# Fitting a minibinder to sulredoxin

The surface this binder covers on sulredoxin, from Methanomicrobiales, is made of strands and neighbouring loops, with a mix of hydrophobic, polar and charged side chains. The binder is a helical protein of 92 residues. All structures and effects on binding described here are computed, not measured.

Target sequence: MAPSQSTMLGSVKDIPVGDMNVAKAGDREILLIHLDDGMYALDNFCIHGGCRISNGKLVGETLRCLCHGSVFNVKTGEVLDGPAPSPQPTYSVFVKNGEIFLAP

Starting binder: MSRFEELLEKAARGELSEEEEFELMFYGVEFFRAGLPFYFDEEFREAVKRVRRLVFKLGEYESRREAAEALRRFIREDEAGRRIYERFLRRQ

Predicted structure:
């Protein structure tokens, strides 16, 4: 079924490679992360303690939450170092003509 | 033929509607995500990087036709492409 009402989250030009930015979609905060190979999206609230991981540290493909030190793989949400008990939720996003969309 | 393959074929002919452009990108990102488990296997890593690059090119008018043709060949003719596509189909 064609996703004719994909939510636009922002423009790629506003998030340089190596940077991240927060977009809102309804009540959700979605952390957009621009790696050298594309745009990735995580839930902005850490699965362990609920801190905004947008305040954390991005190094390569990893993101460290500063509240309790959980480390996540940005592309998959996988926990690389605890205490997070499960993967960080991810969202499917795509880029079309420089604009970032949330896949339905 | 899956809907993704149908859309790739239309893209290669320049025959997508605007709604179909969004539909193509939805399936393109899902195809890429179907390849992610293979990224950590050295044998398949370059294939996953290629999918990522091609899906990005699908999103740009100037490269869409060429990217669609490359993806069609990849799914049909490349062992890694067929493995990723099989997984994509199971997830649909």
């Amino acid at each position: 079924m064609a996703p004719s009402q994909s939510t636009m989250l922002g423009s790629v030009k506003d998030i340089p490679v190596g940077d991240m930015n927060v977009a809102k979609a309804g009540d959700r905060e979605i952390l957009l992360i621009h790696l050298d190979d594309g745009m990735y999206a995580l839930d902005n609230f850490c699965i362990h303690g609920g801190c905004r991981i947008s305040n954390g540290k991005l190094v390569g493909e990893t993101l460290r939450c500063l509240c309790h030190g959980s480390v996540f793989n940005v592309k998959t949400g996988e926990v690389l170092d605890g205490p997070a008990p499960s993967p960080q939720p991810t969202y499917s996003v795509f880029v079309k003509n420089g604009e970032i969309f949330l896949a339905p | 033929m899956s809907r993704f393959e149908e859309l790739l074929e239309k893209a290669a002919r320049g025959e997508l509607s605007e709604e179909e452009e969004f539909e193509l990108m939805f399936y393109g990102v899902e195809f890429f995500r179907a390849g992610l488990p293979f990224y950590f296997d050295e044998e398949f890593r370059e294939a996953v990087k290629r999918v990522r690059r091609l899906v990005f090119k699908l999103g740009e008018y100037e490269s869409r036709r060429e990217a669609a043709e490359a993806l069609r060949r990849f799914i049909r003719e490349d062992e890694a492409g067929r493995r990723i596509y099989e997984r994509f189909l199971r997830r649909q």

Each candidate edits the working design, meaning the best binder so far, and is compared with it.

## 1. Binder Phe22

What happens on changing phenylalanine 22 to glutamate, in helix 2?

Result: Predicted affinity falls, and the starting binder stays. An aromatic ring gives way to a negative charge, but neither version is placed reliably on the target, so contacts cannot explain the decline.

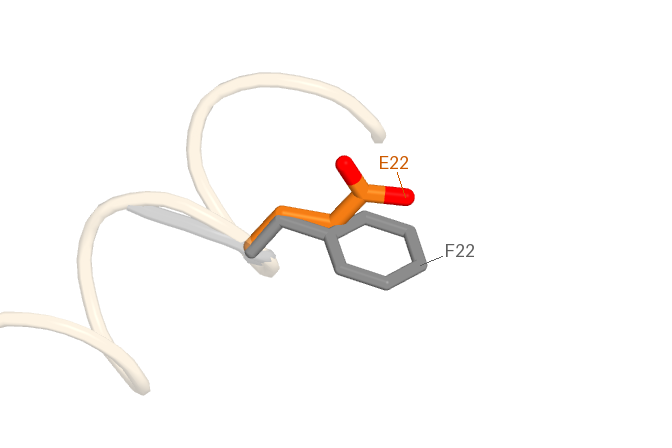
Phenylalanine 22 (gray) to glutamate (orange), with the old binder overlaid on the new pose and no target residue (otherwise blue) near enough to draw. In every panel, a dashed line is a polar contact in that particular model; the text goes by what most predictions agree on, which may be fewer bonds.

## 2. Binder Glu19, Glu23 and Arg52

What about glutamate 19 to proline and glutamate 23 to aspartate in helix 2, with arginine 52 to glutamate in helix 3?

Result: The trio is predicted to impair binding and is dropped. Proline restricts the backbone, aspartate shortens a side chain, and position 52 reverses charge. With both poses uncertain, the cause stays open.

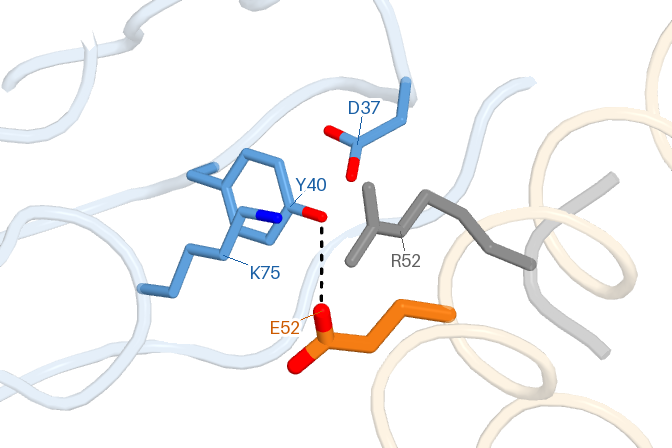
Arginine 52 to glutamate, beside target Asp37, Tyr40 and Lys75.

## 3. Binder Phe40

How does a loop edit, phenylalanine 40 to lysine, fare?

Result: Predicted affinity rises, making this the working design. The binder now takes a credible pose, in which Lys40 forms a salt bridge with target Glu78. A positive charge plausibly suits that acidic neighbour better than a hydrophobic ring does.

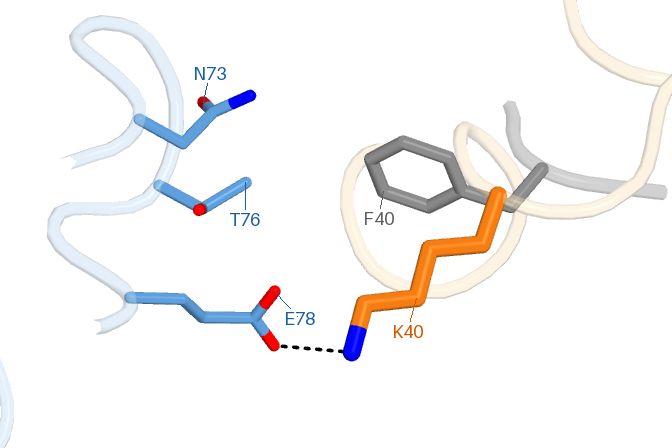
Phenylalanine 40 to lysine, near target Asn73, Thr76 and Glu78.

## 4. Binder Phe22

Does changing phenylalanine 22 to tryptophan make a difference?

Result: It is predicted to improve binding and is kept. Phenylalanine lies against target Ser6, Phe94, Lys96 and Phe101, and tryptophan retains the last three. Its broader ring may cover this largely hydrophobic patch better, though the contacts alone do not explain the gain.

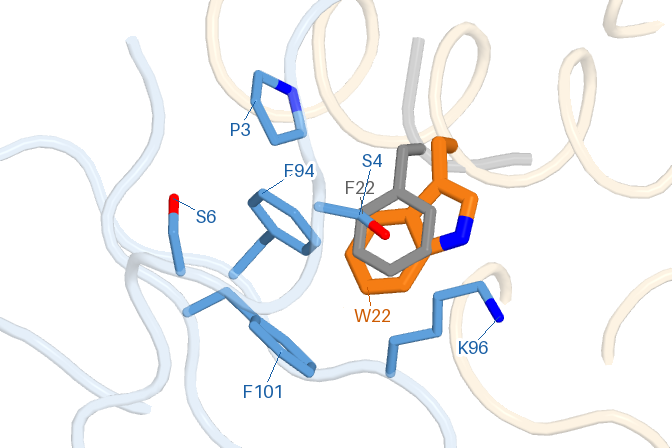
Phenylalanine 22 to tryptophan, among target Ser6, Phe94, Lys96 and Phe101.

## 5. Binder Phe32, Arg33 and Arg53

What follows from phenylalanine 32 to tyrosine and arginine 33 to tyrosine in helix 2, plus arginine 53 to asparagine in helix 3?

Result: Predicted affinity falls sharply, so none is kept. Beforehand, Phe32 rests on target Tyr40, Arg33 hydrogen-bonds to target Ser92, and Arg53 leans on target Asp37. The candidate has no dependable pose, and the blame cannot be divided.

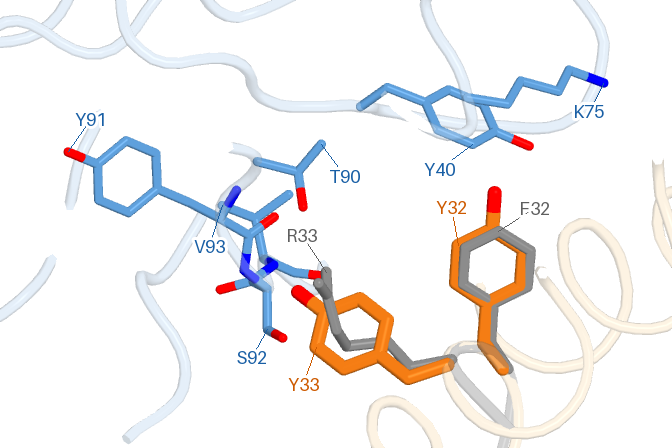
Arginine 33 to tyrosine and phenylalanine 32 to tyrosine, overlaid on the earlier pose near target Tyr40 and Ser92.

## 6. Binder Tyr61

What does tyrosine 61 to proline do in helix 4?

Result: Predicted affinity is about level, and tyrosine stays. A backbone hydrogen bond to target Asn97 is exchanged for packing against the same residue, suggesting that the aromatic ring contributes little here.

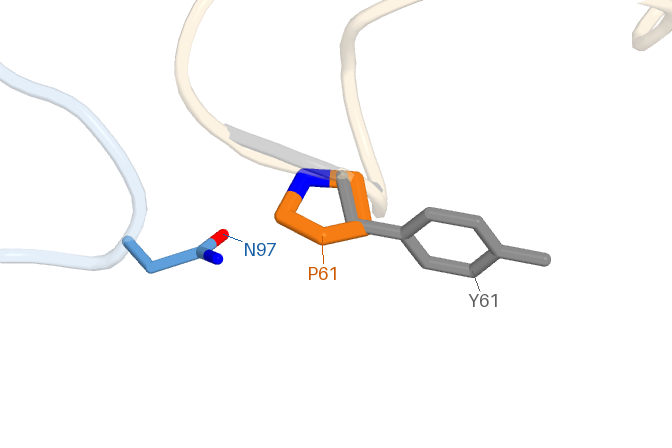
Tyrosine 61 to proline, beside target Asn97.

## 7. Binder Gly59

At the end of helix 3, what comes of glycine 59 to serine?

Result: The edit is predicted to impair binding severely and is set aside. Gly59 makes a backbone-to-backbone hydrogen bond with target Asn97, whereas the serine version cannot be placed reliably. This close approach may need glycine's small size or unusual backbone angles.

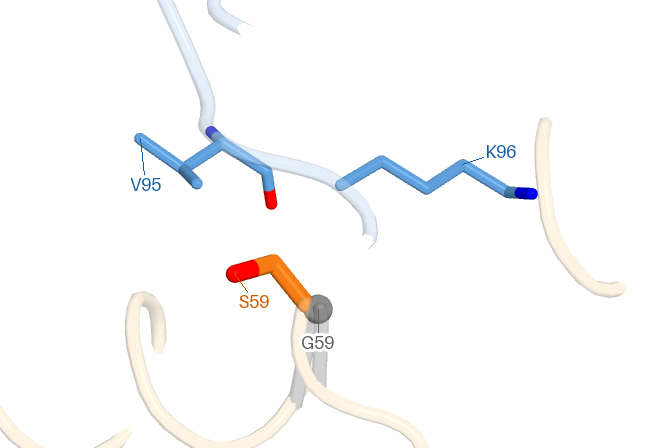
Glycine 59 to serine, overlaid on the earlier pose near target Val95 and Lys96.

## 8. Binder Trp22, Tyr39 and Lys49

How do tryptophan 22 to aspartate and tyrosine 39 to serine in helix 2 combine with lysine 49 to arginine in helix 3?

Result: Predicted affinity falls, and the working design stands. In a shifted pose, Asp22 still touches target Phe94, hydrogen-bonds to target Ser6 and forms a salt bridge with target Lys96, but loses target Phe101. Positions 39 and 49 both let go of target Glu61 and Lys75. The new polar contacts apparently fail to repay the combined losses.

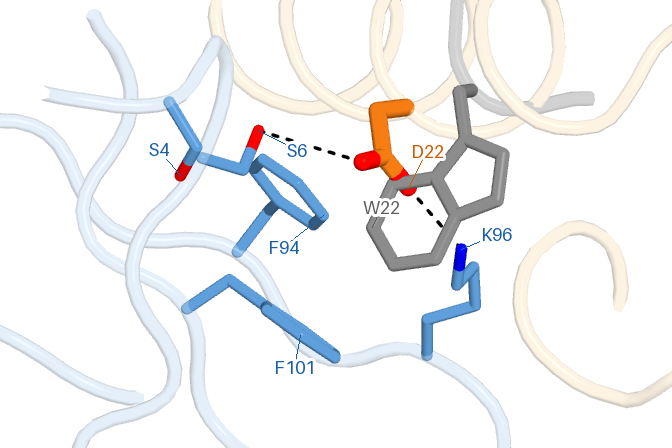
Tryptophan 22 to aspartate, among target Ser6, Phe94, Lys96 and Phe101.

## 9. Binder Phe26, Val29 and Phe56

What about phenylalanine 26 to isoleucine and valine 29 to alanine in helix 2, with phenylalanine 56 to methionine in helix 3?

Result: Predicted affinity rises sharply, and all three edits carry forward. Ile26 keeps the ring's contacts with target Phe94 and Pro104. Where Val29 only grazes target Ser92, Val93 and Ala103, Ala29 settles against target Phe94. Met56 holds on to target Val95 and adds target Gly38.

Elsewhere, binder Tyr39 gains a hydrogen bond to target Lys75, while binder Lys40 and Lys49 lose their salt bridges and binder Arg33 its hydrogen bond. Smaller or more flexible side chains may let the helices seat better, but no single edit can take the credit.

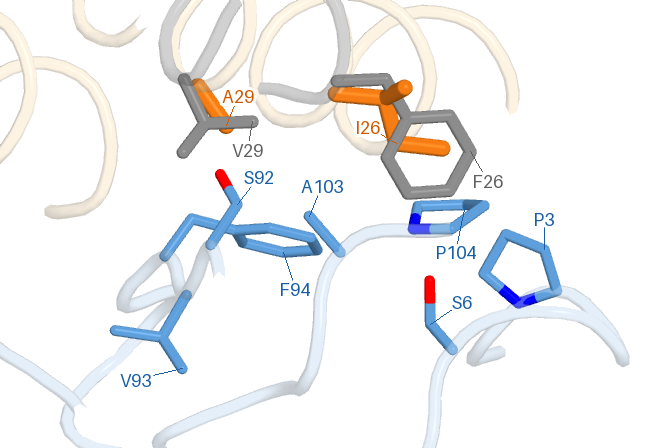
Phenylalanine 26 to isoleucine and valine 29 to alanine, near target Ser92, Phe94 and Pro104.

## 10. Binder Met56

What is the effect of methionine 56 to serine?

Result: A steep fall in predicted affinity leaves methionine in place. Met56 lies against target Gly38 and Val95, while serine only brushes target Asp37 and Gly38. Binder Arg52 also loses its hydrogen bonds to the target backbone. Serine is probably too short and polar to fill this space.

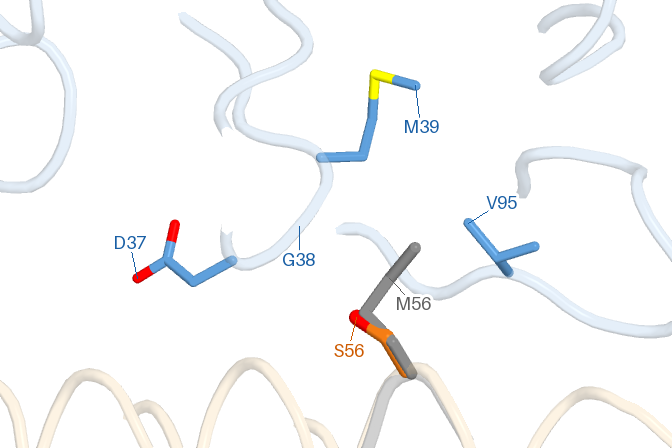
Methionine 56 to serine, beside target Asp37, Gly38 and Val95.

## 11. Binder Trp22, Met25 and Ile26

Along helix 2, what do tryptophan 22 to valine, methionine 25 to histidine and isoleucine 26 to valine do together?

Result: They are predicted to impair binding greatly and are discarded. All three original residues press on target Phe94, and between them reach target Pro3, Lys96, Phe101 and Pro104. No trustworthy pose remains, perhaps because this hydrophobic cluster becomes smaller and more polar.

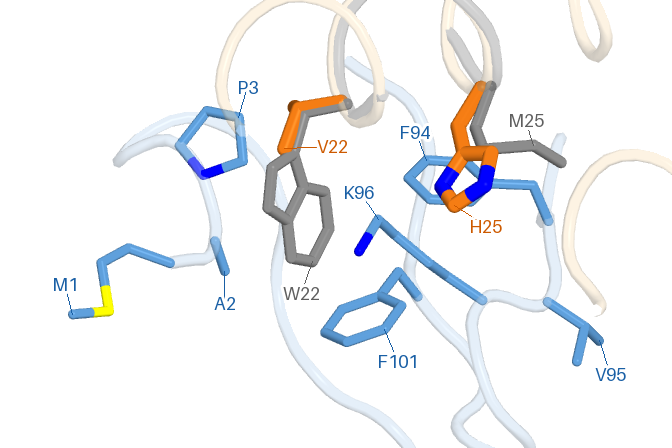
Tryptophan 22 to valine and methionine 25 to histidine, overlaid on the earlier pose near target Phe94, Lys96 and Phe101.

## 12. Binder Leu36

Farther along helix 2, how does leucine 36 to alanine fare?

Result: Predicted affinity falls a long way, so leucine stays. Leu36 rests against target Lys75, whereas alanine scarcely reaches target Thr76, and binder Tyr39 loses its hydrogen bond to that lysine. Leucine may cover the lysine's hydrocarbon stem and steady its charged tip.

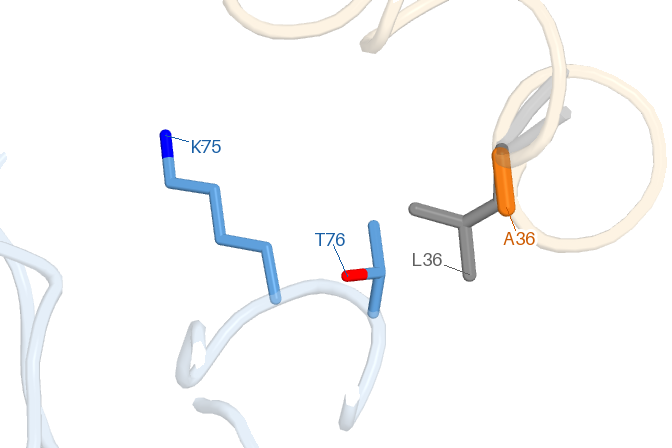
Leucine 36 to alanine, beside target Lys75 and Thr76.

## 13. Binder Glu21

Does glutamate 21 to tryptophan, in helix 2, shift the balance?

Result: Binding is predicted to be essentially unchanged, and glutamate remains. Its salt bridge with target Lys96 gives way to packing against target Lys96 and Asn97. Binder Glu18 takes over the salt bridge, which may compensate.

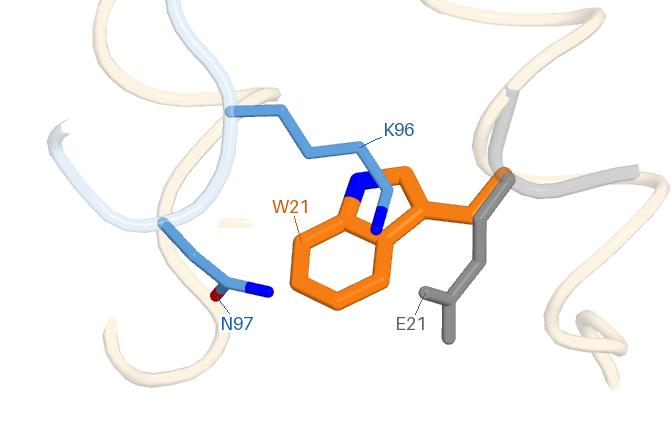
Glutamate 21 to tryptophan, beside target Lys96 and Asn97.

## 14. Binder Arg53

What happens with arginine 53 to tyrosine in helix 3?

Result: Predicted affinity falls steeply, and the edit is rejected. Arginine forms a salt bridge with target Asp36 and lies along target Asp37, while tyrosine merely skims the latter. Binder Tyr39 and Glu60 also lose contacts. This acidic loop appears to favor a positive partner.

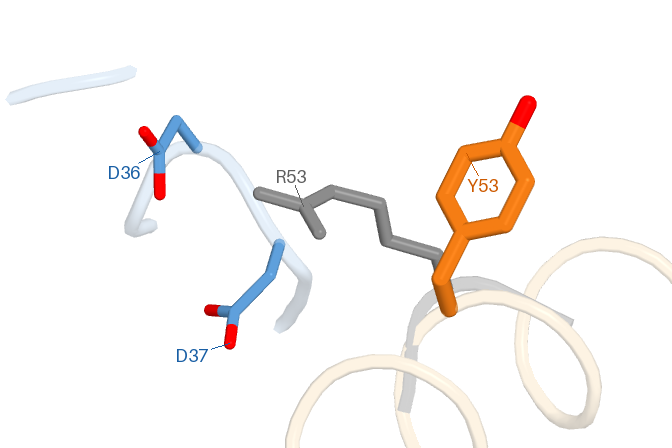
Arginine 53 to tyrosine, beside target Asp36 and Asp37.

## 15. Binder Ala29, Leu36 and Arg64

What comes of alanine 29 to leucine and leucine 36 to arginine in helix 2, with arginine 64 to leucine in helix 4?

Result: The set is predicted to impair binding severely and is not kept. Before the edits, Ala29 meets target Phe94, Leu36 meets target Lys75, and Arg64 just grazes target Asn97. Afterwards the pose is uncertain. Crowding at position 29 and charge repulsion at 36 are both plausible, but neither is isolated.

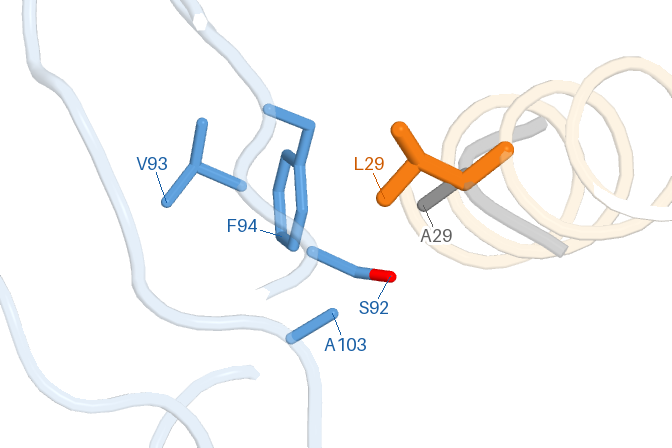
Alanine 29 to leucine, near target Ser92, Val93, Phe94 and Ala103.

## 16. Binder Glu18, Ala29 and Lys40

How about glutamate 18 to arginine and alanine 29 to valine in helix 2, plus lysine 40 to glutamine in the loop?

Result: Predicted affinity falls, leaving the working design as it is. Position 18 has no stable target contact either way, and Gln40 only brushes target Glu78, which lysine no longer holds. Val29 trades packing against target Phe94 for glancing contact with target Ser92, Val93 and Ala103, making it the likeliest cause, though an unproven one.

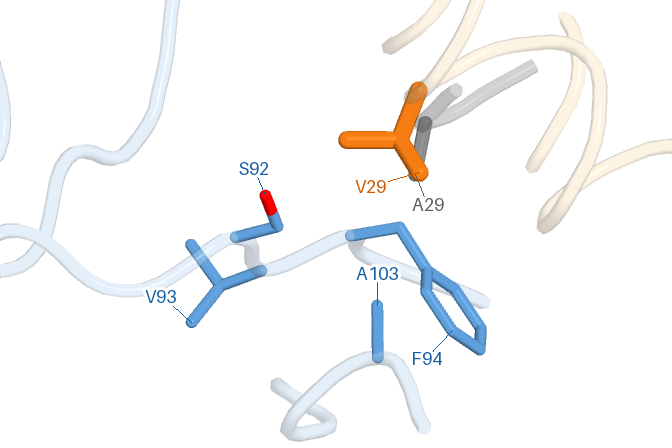
Alanine 29 to valine, near target Ser92, Val93, Phe94 and Ala103.

## 17. Binder Arg52

In helix 3, what does arginine 52 to tyrosine do?

Result: It is predicted to impair binding greatly, so arginine stays. Arg52 lies against target Asp37 and Tyr40 and hydrogen-bonds to the backbone of target Met39 and Val93. Tyrosine instead bonds to target His34 and touches target Asp37 and Gly38. Its lone hydroxyl probably cannot bridge two strands as arginine's branched tip does.

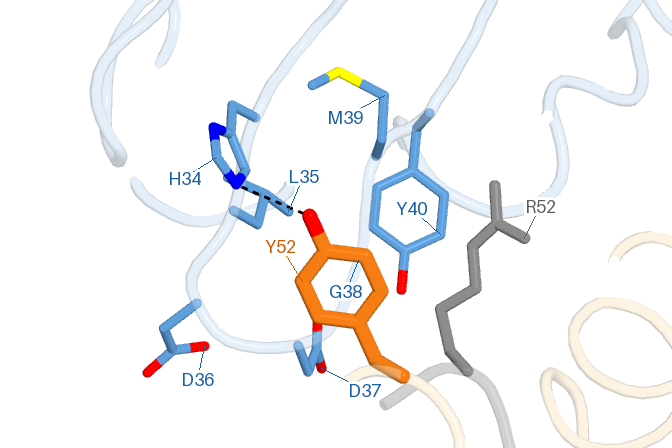
Arginine 52 to tyrosine, among target His34, Asp37, Gly38, Met39 and Tyr40.

## 18. Binder Ala29

What is the effect of alanine 29 to glycine?

Result: Predicted affinity falls sharply, and alanine is retained. Without the methyl group, contact with target Phe94 disappears. Glycine's flexibility may also destabilize helix 2.

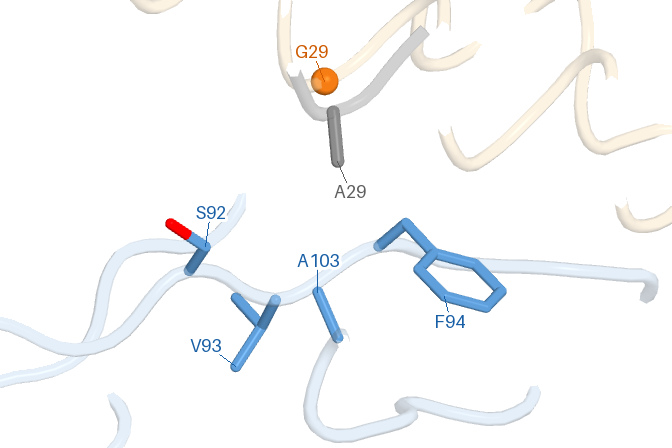
Alanine 29 to glycine, near target Ser92, Val93, Phe94 and Ala103.

## 19. Binder Ala29

How does alanine 29 to tryptophan compare?

Result: This edit is predicted to impair binding severely and is dropped. Alanine fits against target Phe94, but the tryptophan version finds no reliable pose, most likely because its rings are too large for the gap.

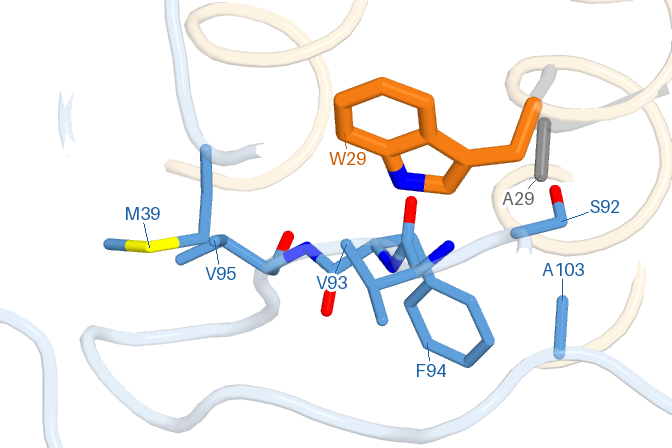
Alanine 29 to tryptophan, overlaid on the earlier pose near target Met39, Val93, Phe94 and Val95.

## What this target wants from a binder

The best design is candidate 9, whose predicted affinity is far above that of the start and whose interface is modelled with confidence. Its edited residues are Trp22, Ile26, Ala29, Lys40 and Met56.

Final binder: MSRFEELLEKAARGELSEEEEWELMIYGAEFFRAGLPFYKDEEFREAVKRVRRLVMKLGEYESRREAAEALRRFIREDEAGRRIYERFLRRQ

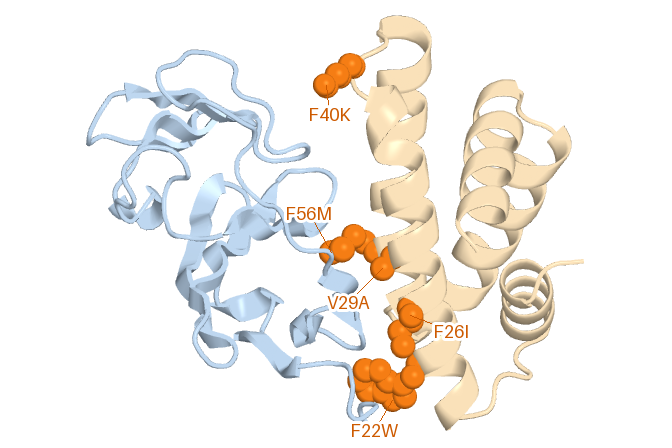
The final complex, with the target pale blue, the binder pale orange and side chains that differ from the start as orange spheres.

On helix 2, the predictions favor a hydrophobic cluster around target Phe94: a large aromatic at binder position 22, methionine at 25, isoleucine at 26 and alanine at 29, where a methyl group seems to be the best size. Farther along, binder Phe32 covers target Tyr40, binder Leu36 lies against target Lys75, and binder Tyr39 hydrogen-bonds to target Glu61 and Lys75.

On helix 3, they favor arginine at 52 to reach the backbone of target Met39 and Val93, and arginine at 53 to pair with target Asp36. A long hydrophobic side chain suits position 56, over target Gly38 and Val95, and glycine suits 59, against the backbone of target Asn97.

Binder positions 21 and 61 tolerate the substitutions tried. Elsewhere, the predictions argue against an acid at 22, glycine or bulk at 29, short side chains at 36 or 56, tyrosine at 52 or 53, and serine at 59.